Engineer: The target is a porin from Alteromonadales: MKKHAFLLGLSLLSSTVLADNYNTQVDFDYLTVDDFDIIKLEGTYYFDSVTTDNTAWAEAAFMGRNNSASVSYLDFDGAAYALTLGGDYFYNDIFVGLDVTYTDTDYGSSDTNVSGEVGYFFAQNWLVSISGNDEDFSDSLALNTKYIATLADEAFINLEASFLNDDNDFTAAADYYWTAQSSVGVDLSTEDGYNFGLSAQHFFTPAISARLGYMSLDDDDAIVIGLSGRF

The starting binder is a nanobody, numbered sequentially along its chain: QVQLVESGGGLVQPGGSLRLSCAASGISFIILLSGWYRQAPGKQRELVARSISEDNIYYADSVKGRFTISRDNDKSTVYLQMNSLKPEDTAVYYCNILYTYSSSLRVHESWGQGTQVTVSS

Predicted structure:
Amino acid sequence: MKKHAFLLGLSLLSSTVLADNYNTQVDFDYLTVDDFDIIKLEGTYYFDSVTTDNTAWAEAAFMGRNNSASVSYLDFDGAAYALTLGGDYFYNDIFVGLDVTYTDTDYGSSDTNVSGEVGYFFAQNWLVSISGNDEDFSDSLALNTKYIATLADEAFINLEASFLNDDNDFTAAADYYWTAQSSVGVDLSTEDGYNFGLSAQHFFTPAISARLGYMSLDDDDAIVIGLSGRF
Amino acid sequence: QVQLVESGGGLVQPGGSLRLSCAASGISFIILLSGWYRQAPGKQRELVARSISEDNIYYADSVKGRFTISRDNDKSTVYLQMNSLKPEDTAVYYCNILYTYSSSLRVHESWGQGTQVTVSS
């Protein structure tokens, strides 16, 4: 059993003075399941400054409808990697997202796929979208919704659900923010082999946050640790 | 969602061989781990072999030297070569994988419906 002593002491490391507004976010995630390790590094650039006023800080770019471009790199325990270029575009109440992913394995096989999403805001805080992937368009179709409610000053709830055309599966997630900076969440799915997920997130400063995640599967558990920086 | 279909089971005499196949199909997925489990009547399901990587493979003591797990990533297929079969190898054999989609950190687990292997004279 691996023990992770590297944790929430990051608030003591973040003495950097950064503005509440930001244009760039860098994310690092580490996932482990039964000695298999995945590392993800992602950079996101927002074309207009993202503000955190009157919202959960983790949801600021969604609430502000900030256009972005991103790049991410996934390493699958040295056996494969994936490089993704993405963009999110908001115009009035319309959302369009696109991702292009290149995947390469140790066996010399490679693949490129395109994922797209088109949605509509039925309210400032409520998006409904349809998504799909070019490699299996019919089975990859999903209907998605995201809704964020303000419960009190500095308290929020994020609700997400997806209906998957493949096997008519359903997923749902909820994140409870008891402050703008801190949350816990749960997710459920009818997909085979998935029991539930738990998550937590905290901003130590406007610029530095950490995440913890847990996934319960049929025969295995996965743990995720994440760090993010904003500037 | 990734679906698994096992094949290659059947009836074989002691000392014989069978090759099990497990074909995975689905949307833009990456297999993280793969394995074979078996369940004999009245017994708990047990791990037979599990492949993390080419250099990191587990075999149950009862099958070491006789069984070999392998994978063809181009065909998204996992194999179990079973040699020198014994009556105690009689069970339903299940394929299992852990996978993710290429841009996601969400891990999924999938099981096949099972294929019967019977070893008797």
């Amino acid at each position: 059993m691996k023990k992770h002593a590297f944790l929430l002491g990051l608030s003591l490391l973040s003495s950097t003075v950064l503005a509440d507004n930001y244009n760039t976010q860098v994310d690092f995630d580490y996932l482990t399941v039964d000695d298999f390790d995945i590392i993800k590094l992602e950079g996101t650039y927002y074309f207009d400054s993202v503000t955190t006023d009157n919202t959960a800080w983790a949801e600021a770019a969604f609430m502000g409808r900030n256009n972005s471009a991103s790049v991410s790199y996934l390493d699958f325990d040295g056996a494969a990697y994936a490089l993704t270029l993405g963009g999110d575009y908001f115009y009035n109440d319309i959302f369009v997202g696109l991702d292009v992913t290149y995947t390469d394995t140790d066996y010399g096989s490679s693949d490129t796929n395109v994922s797209g999403e088109v949605g509509y805001f039925f309210a400032q805080n409520w998006l409904v979208s349809i998504s799909g992937n070019d490699e299996d368009f019919s089975d990859s179709l999903a209907l998605n919704t995201k809704y964020i409610a303000t419960l009190a000053d500095e308290a929020f709830i994020n609700l997400e659900a997806s209906f998957l055309n493949d096997d008519n599966d359903f997923t749902a997630a909820a994140d409870y923010y008891w402050t703008a900076q801190s949350s816990v969440g749960v997710d459920l799915s009818t997909e085979d082999g998935y029991n539930f997920g738990l998550s937590a997130q905290h901003f130590f400063t406007p610029a530095i946050s950490a995440r913890l995640g847990y996934m319960s599967l049929d025969d295995d558990d996965a743990i995720v640790i994440g760090l993010s920086g904003r500037f | 969602q990734v679906q698994l279909v096992e094949s290659g089971g059947g009836l074989v005499q002691p000392g014989g061989s069978l090759r099990l196949s497990c074909a995975a199909s689905g949307i833009s997925f990456i297999i993280l781990l793969s394995g074979w489990y078996r369940q004999a009547p009245g017994k708990q399901r047990e791990l037979v072999a599990r492949s993390i990587s080419e250099d990191n493979i587990y075999y149950a003591d009862s099958v070491k030297g006789r069984f070999t797990i392998s994978r063809d990533n181009d065909k998204s297929t996992v194999y179990l070569q079973m040699n020198s079969l014994k009556p105690e190898d009689t069970a339903v054999y299940y394929c299992n994988i852990l996978y993710t989609y290429s841009s996601s950190l969400r891990v999924h687990e999938s099981w096949g419906q099972g294929t019967q292997v019977t070893v008797s004279s």

Analyst: Every structure and change in binding discussed here is predicted, not measured.

Engineer: The first round is L98→G + L105→V. Binder L98 rests against target L217 and D220, and L105 against target D29, L31, I38, K40 and L74. Is this an improvement over our starting template?

Analyst: No, it's a large predicted step backward. No reliable pose emerges. Both substitutions remove hydrophobic bulk, a plausible cause, but their effects can't be separated.

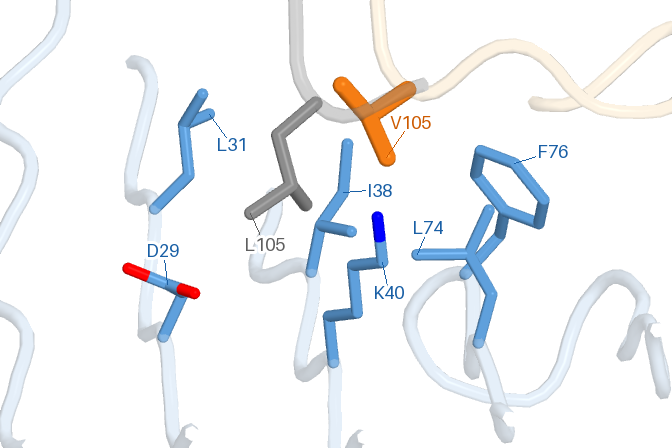
L105→V is shown near target L31, I38 and L74, with the old side chain gray, the new one orange and target residues blue. Only one of the repeated predictions is pictured each time, with dashes for its possible hydrogen bonds; some don't hold up in repeat predictions, and the text doesn't count them.

Engineer: In R106→T + H108→L, the arginine salt-bridges target D187 and touches Y194, while the histidine grazes target E191. Would dropping this variant mean missing a better binder?

Analyst: No, it's predicted to bind about the same. Both new residues touch target Y194, and the leucine also meets E191, perhaps offsetting the lost bridge.

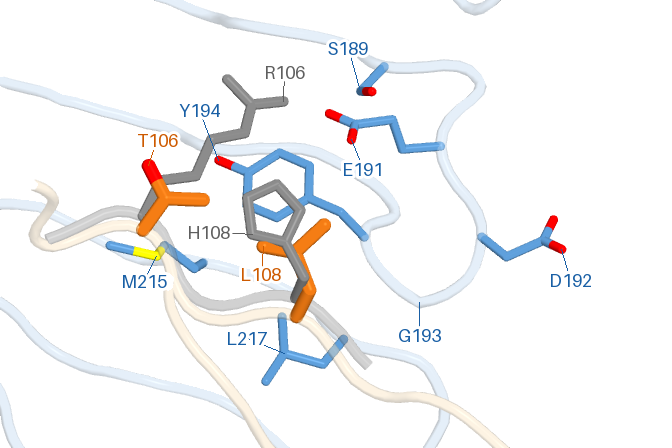
R106→T + H108→L is shown near target E191 and Y194.

Engineer: S103→R replaces a serine that skims target K40, L74, T84 and T101. Compared with the template, does binding improve?

Analyst: No, predicted binding is on a par. Arginine reaches target T84, D99 and T101 and hydrogen-bonds to S115, but losses elsewhere may cancel that gain.

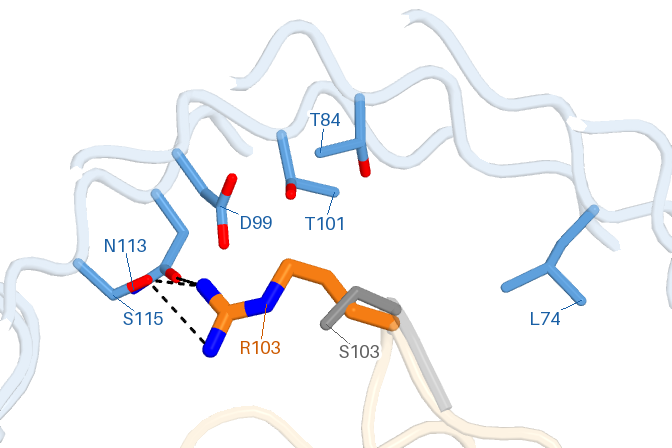
S103→R is shown near target T84, D99, T101 and S115.

Engineer: S103→W + L105→Q changes that same serine and the leucine lying against target L31 and I38. Is it an improvement?

Analyst: No, it's a predicted step backward. The pose shifts, with tryptophan against target N133. Glutamine hydrogen-bonds to target K40 but leaves L31 and I38, which probably prefer a nonpolar partner.

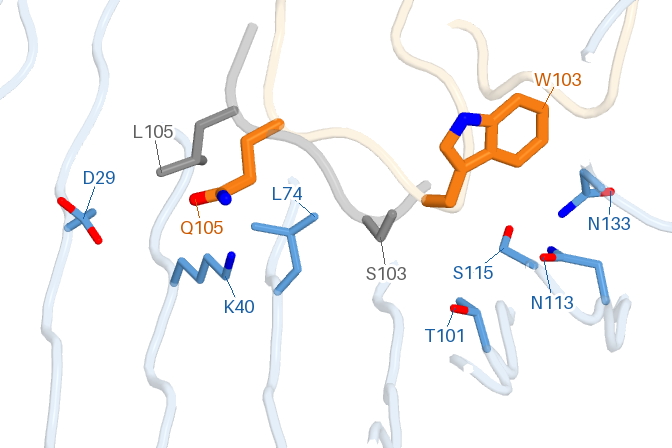
S103→W + L105→Q is shown near target K40, L74 and N133.

Engineer: S28→D + L105→F replaces that leucine again, plus a serine hydrogen-bonded to target E135. Would I miss a better binder by dropping it?

Analyst: No, modelled binding is about the same. Phenylalanine keeps the leucine's partners and adds target Y30 and V224. Aspartate bonds to target N113 but sits near acidic D111 and E135, so repulsion may offset the extra packing.

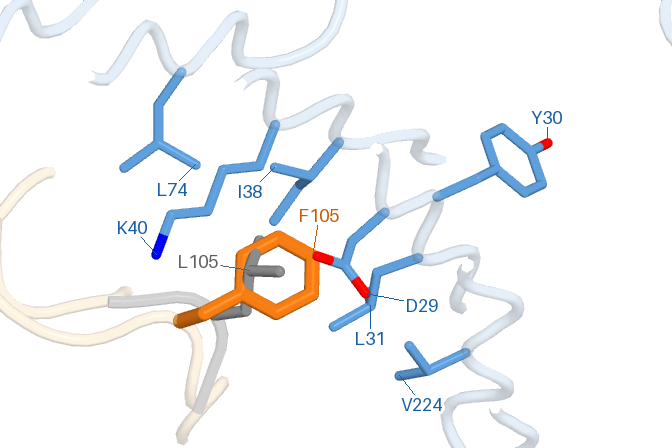
L105→F is shown near target Y30, L31, I38 and V224.

Engineer: I27→V + L105→H changes the same leucine and an isoleucine touching target N133, D136 and S140. Does binding improve on the template?

Analyst: No, predicted binding declines. Valine retains only target D136, and histidine only target L74. Thinner packing at either site could explain it.

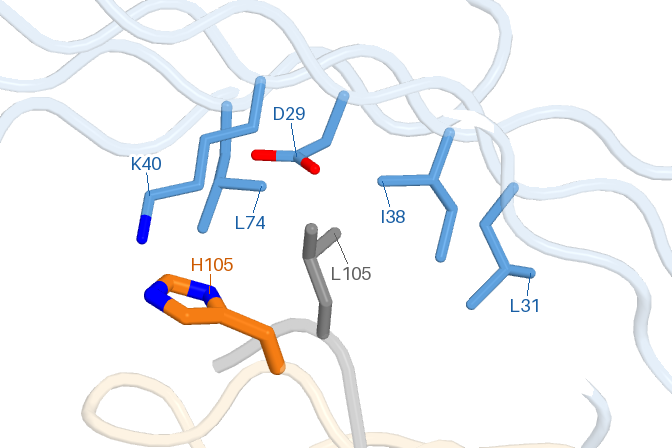
L105→H is shown near target L31, I38 and L74.

Engineer: V107→S replaces a valine nestled among target L31, M215 and L217. Is that an improvement?

Analyst: No, it's a large predicted setback, with no dependable pose. This single substitution suggests that a small polar side chain is a poor match for that hydrophobic patch.

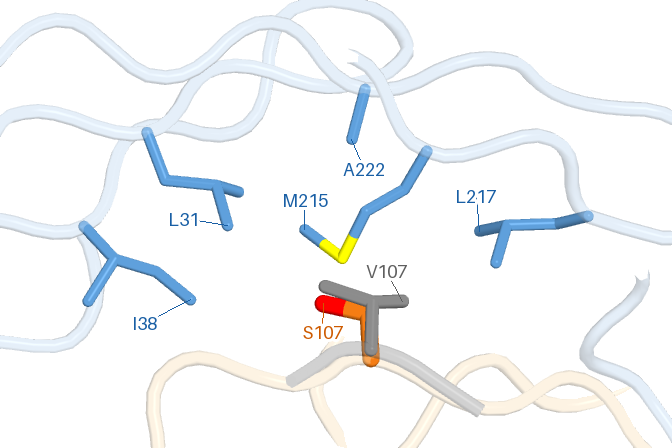
V107→S is shown near target L31, M215 and L217.

Engineer: In I52→K + S103→G, the isoleucine only brushes target D34 and F36, and the serine target K40, L74, T84 and T101. Would dropping it cost me a better binder?

Analyst: Yes, keep it; it's predicted to bind better and becomes the template. Lysine salt-bridges target D77, bonds to the D35 backbone and lies against F36. Glycine adds no contact, so lysine is the likelier contributor, though it isn't tested alone.

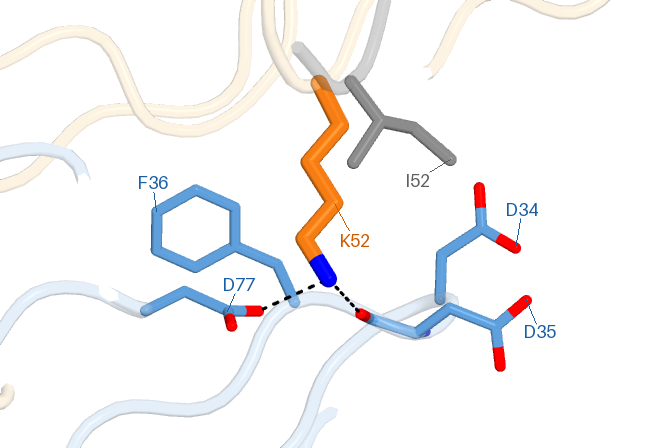
I52→K is shown near target D35, F36 and D77.

Engineer: E109→N replaces a glutamate that touches target L217, bonds to the D218 and D219 backbones and sits near D220. Does binding improve over the new template?

Analyst: Yes, predicted binding improves, and this is carried forward. Asparagine keeps the bond to target D218 and touches L217 and D220, while its backbone bonds to that of G193. Removing a negative charge beside this acidic loop probably relieves repulsion.

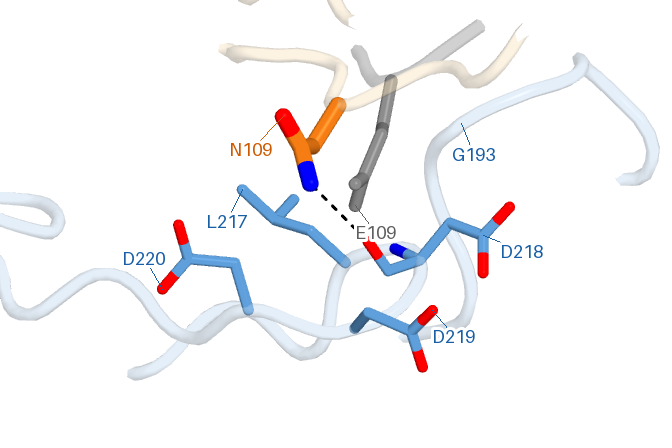
E109→N is shown near target G193, D218 and D220.

Engineer: Next is S28→N + L98→N. The serine now bonds to target N133 and E135, and the leucine touches target V33 and F36. Is it an improvement?

Analyst: No, it's a large step backward in the predictions. Binder N28 bonds to target N113, but binder N98 finds no stable partner. Lost hydrophobic contact is a likely factor, consistent with the first round.

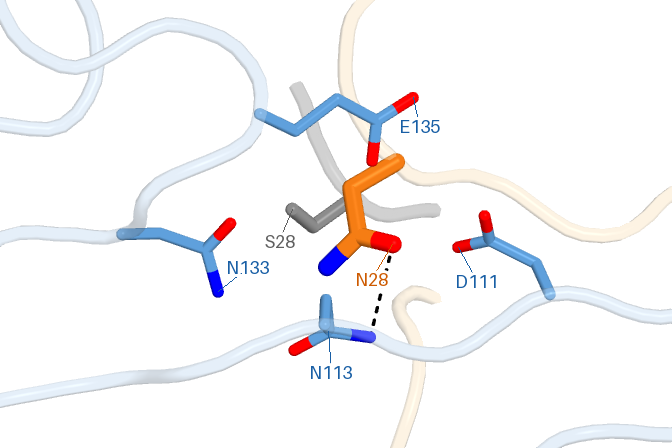
S28→N is shown near target N113, N133 and E135.

Engineer: In L33→Y + R106→F, the leucine touches target F36, while the arginine now bridges target D187 and E191 and touches Y194. Would dropping it mean missing a better binder?

Analyst: No, drop it; predicted binding falls sharply. Tyrosine keeps target F36 and bonds to D34. Phenylalanine meets target Y194 and M215 but forfeits both bridges. That may matter, although threonine was tolerated here earlier and the tyrosine could share responsibility.

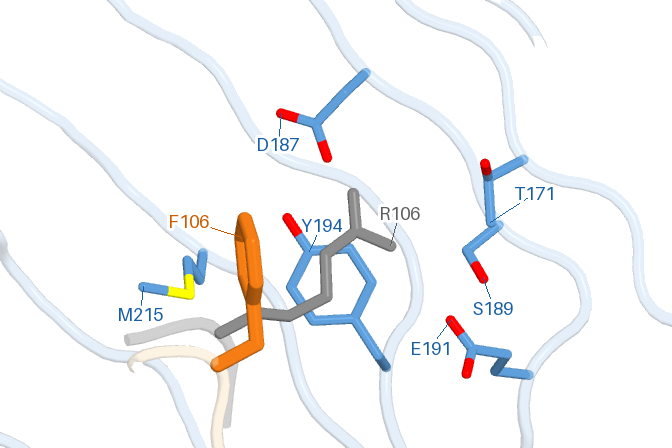
R106→F is shown near target D187, E191, Y194 and M215.

Engineer: L33→A changes only that leucine on target F36. Compared with the template, does binding improve?

Analyst: No, computed binding declines. Alanine makes no lasting contact, probably being too short to reach the aromatic ring.

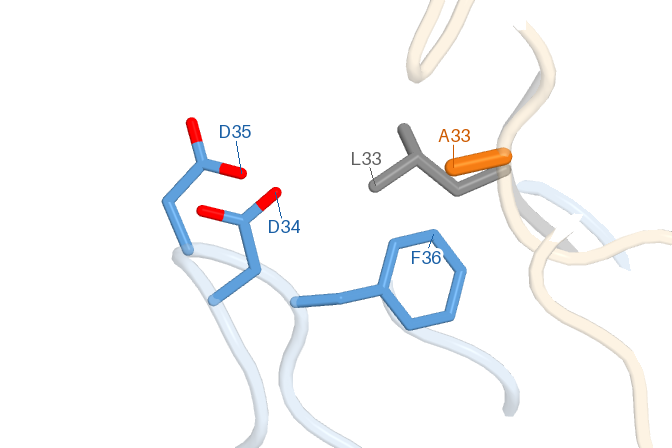
L33→A is shown near target D34, D35 and F36.

Engineer: In E54→R + S102→P, the glutamate leans on target Y107 and the serine grazes target T101, T103 and N113. Is this an improvement?

Analyst: No, it's predicted to be on par. Arginine adds a bond to the target's Y107 backbone, and proline meets target T101 and N113. Binder S110 loses its bond to target D192, perhaps balancing these gains.

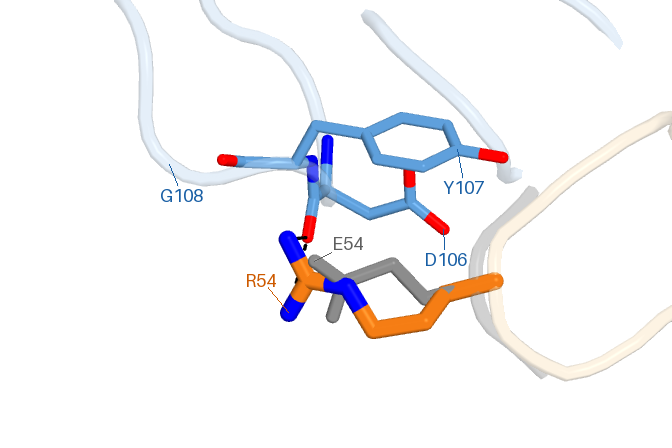
E54→R is shown near target D106, Y107 and G108.

Engineer: In I30→L + Y99→W, the isoleucine touches target F76 and T103, and the tyrosine bonds to the target's D192 backbone. Would I miss a better binder by dropping it?

Analyst: Yes, keep it; predicted binding is better, making this the template. Leucine keeps the same partners and tryptophan hardly reaches target D192, so their contacts don't explain the gain. Small rearrangements may contribute, including a new bond from binder Y101 to target E191.

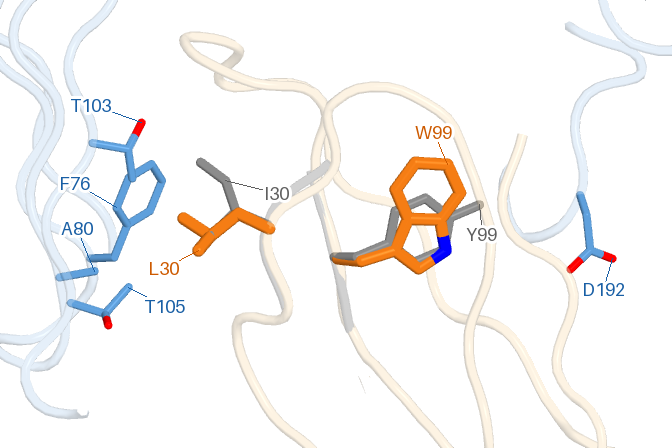
I30→L + Y99→W is shown near target F76, T103 and D192.

Engineer: L30→E + S110→R replaces that new leucine on target F76 and T103, plus a serine bonded to target D192. Does binding improve on the template?

Analyst: No, predicted binding declines. Arginine salt-bridges target D192, but glutamate loses the leucine's packing, and binder I27 loses contacts too. A charge probably suits the surface around target F76 poorly.

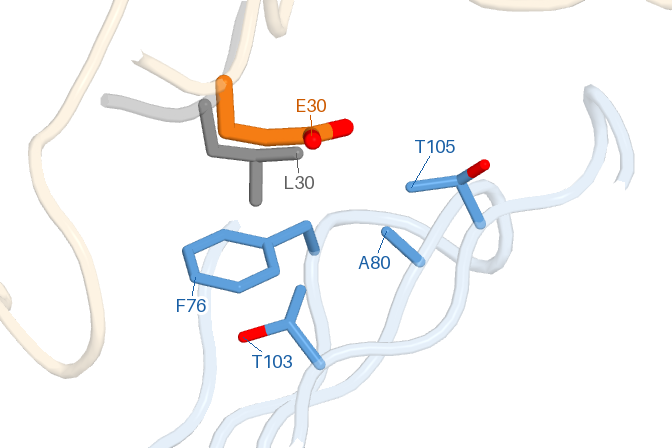
L30→E is shown near target F76, A80, T103 and T105.

Engineer: In I27→A + T100→F, the isoleucine now touches target D136, D139, S140 and D166, and the threonine target F76. Is it an improvement?

Analyst: No, it's a large predicted step backward. Phenylalanine adds target L31 and I38, but alanine scarcely reaches the target. Shortening position 27 plausibly hurts, as with valine earlier, though the bulky phenylalanine may also contribute.

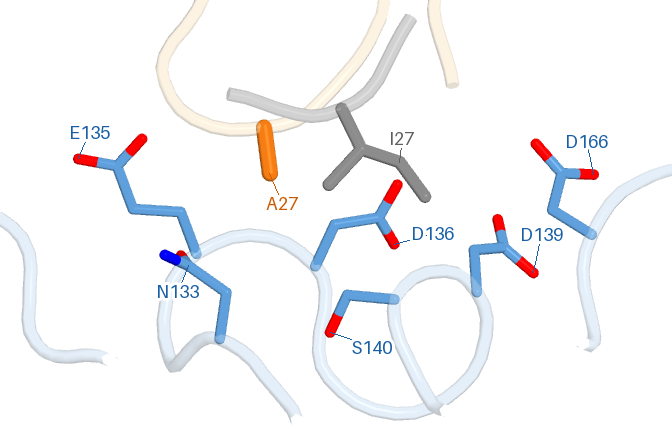
I27→A is shown near target D136, D139, S140 and D166.

Engineer: In R50→G + G103→L, the arginine salt-bridges target D34, and the glycine skims target L74, T84 and T101. Would dropping it mean missing a better binder?

Analyst: No, drop it; binding is expected to decline. Binder G50 holds no contact, and the leucine's contact with target T101 probably can't repay the lost bridge.

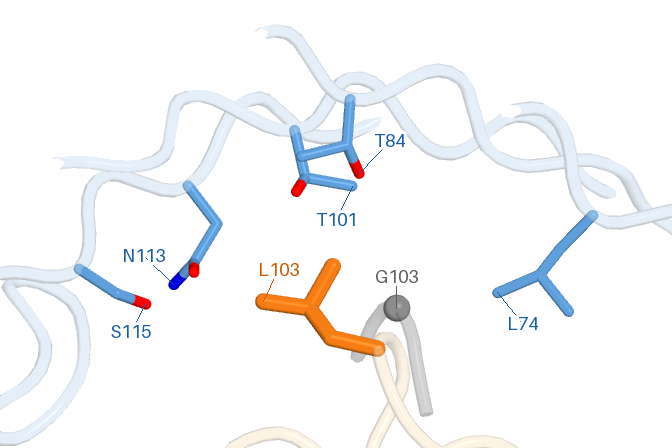
G103→L is shown near target L74, T84 and T101.

Engineer: Which design is best overall?

Analyst: The one carrying I30→L + I52→K + Y99→W + S103→G + E109→N, predicted to bind far better than the start, with a confidently modelled interface: QVQLVESGGGLVQPGGSLRLSCAASGISFLILLSGWYRQAPGKQRELVARSKSEDNIYYADSVKGRFTISRDNDKSTVYLQMNSLKPEDTAVYYCNILWTYSGSLRVHNSWGQGTQVTVSS

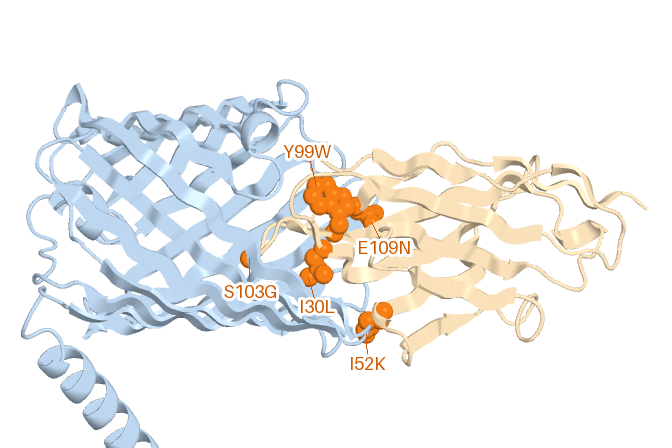
The final complex is shown with the target pale blue, the binder pale orange and side chains that differ from the start as orange spheres.

Engineer: What does this target want from a binder?

Analyst: The predictions favor hydrophobic side chains on its nonpolar patches: binder V107 against target L31 and L217, leucine or phenylalanine at 105 against target L31 and I38, binder L33 and L98 against target F36, and binder L30 against target F76. They also favor keeping the bulk of binder I27. The evidence is cleanest at 33 and 107, where substitutions came alone.

Around these patches the target is acidic. The predictions favor binder R50 and K52 opposite target D34 and D77, and neutral N109 beside target D218 and D220. Extra positive charge isn't automatically useful, since variants with arginine at 54, 103 or 110 bring no predicted gain. They argue against shrinking the hydrophobic anchors, making them polar, or placing negative charge beside the target's acidic loops.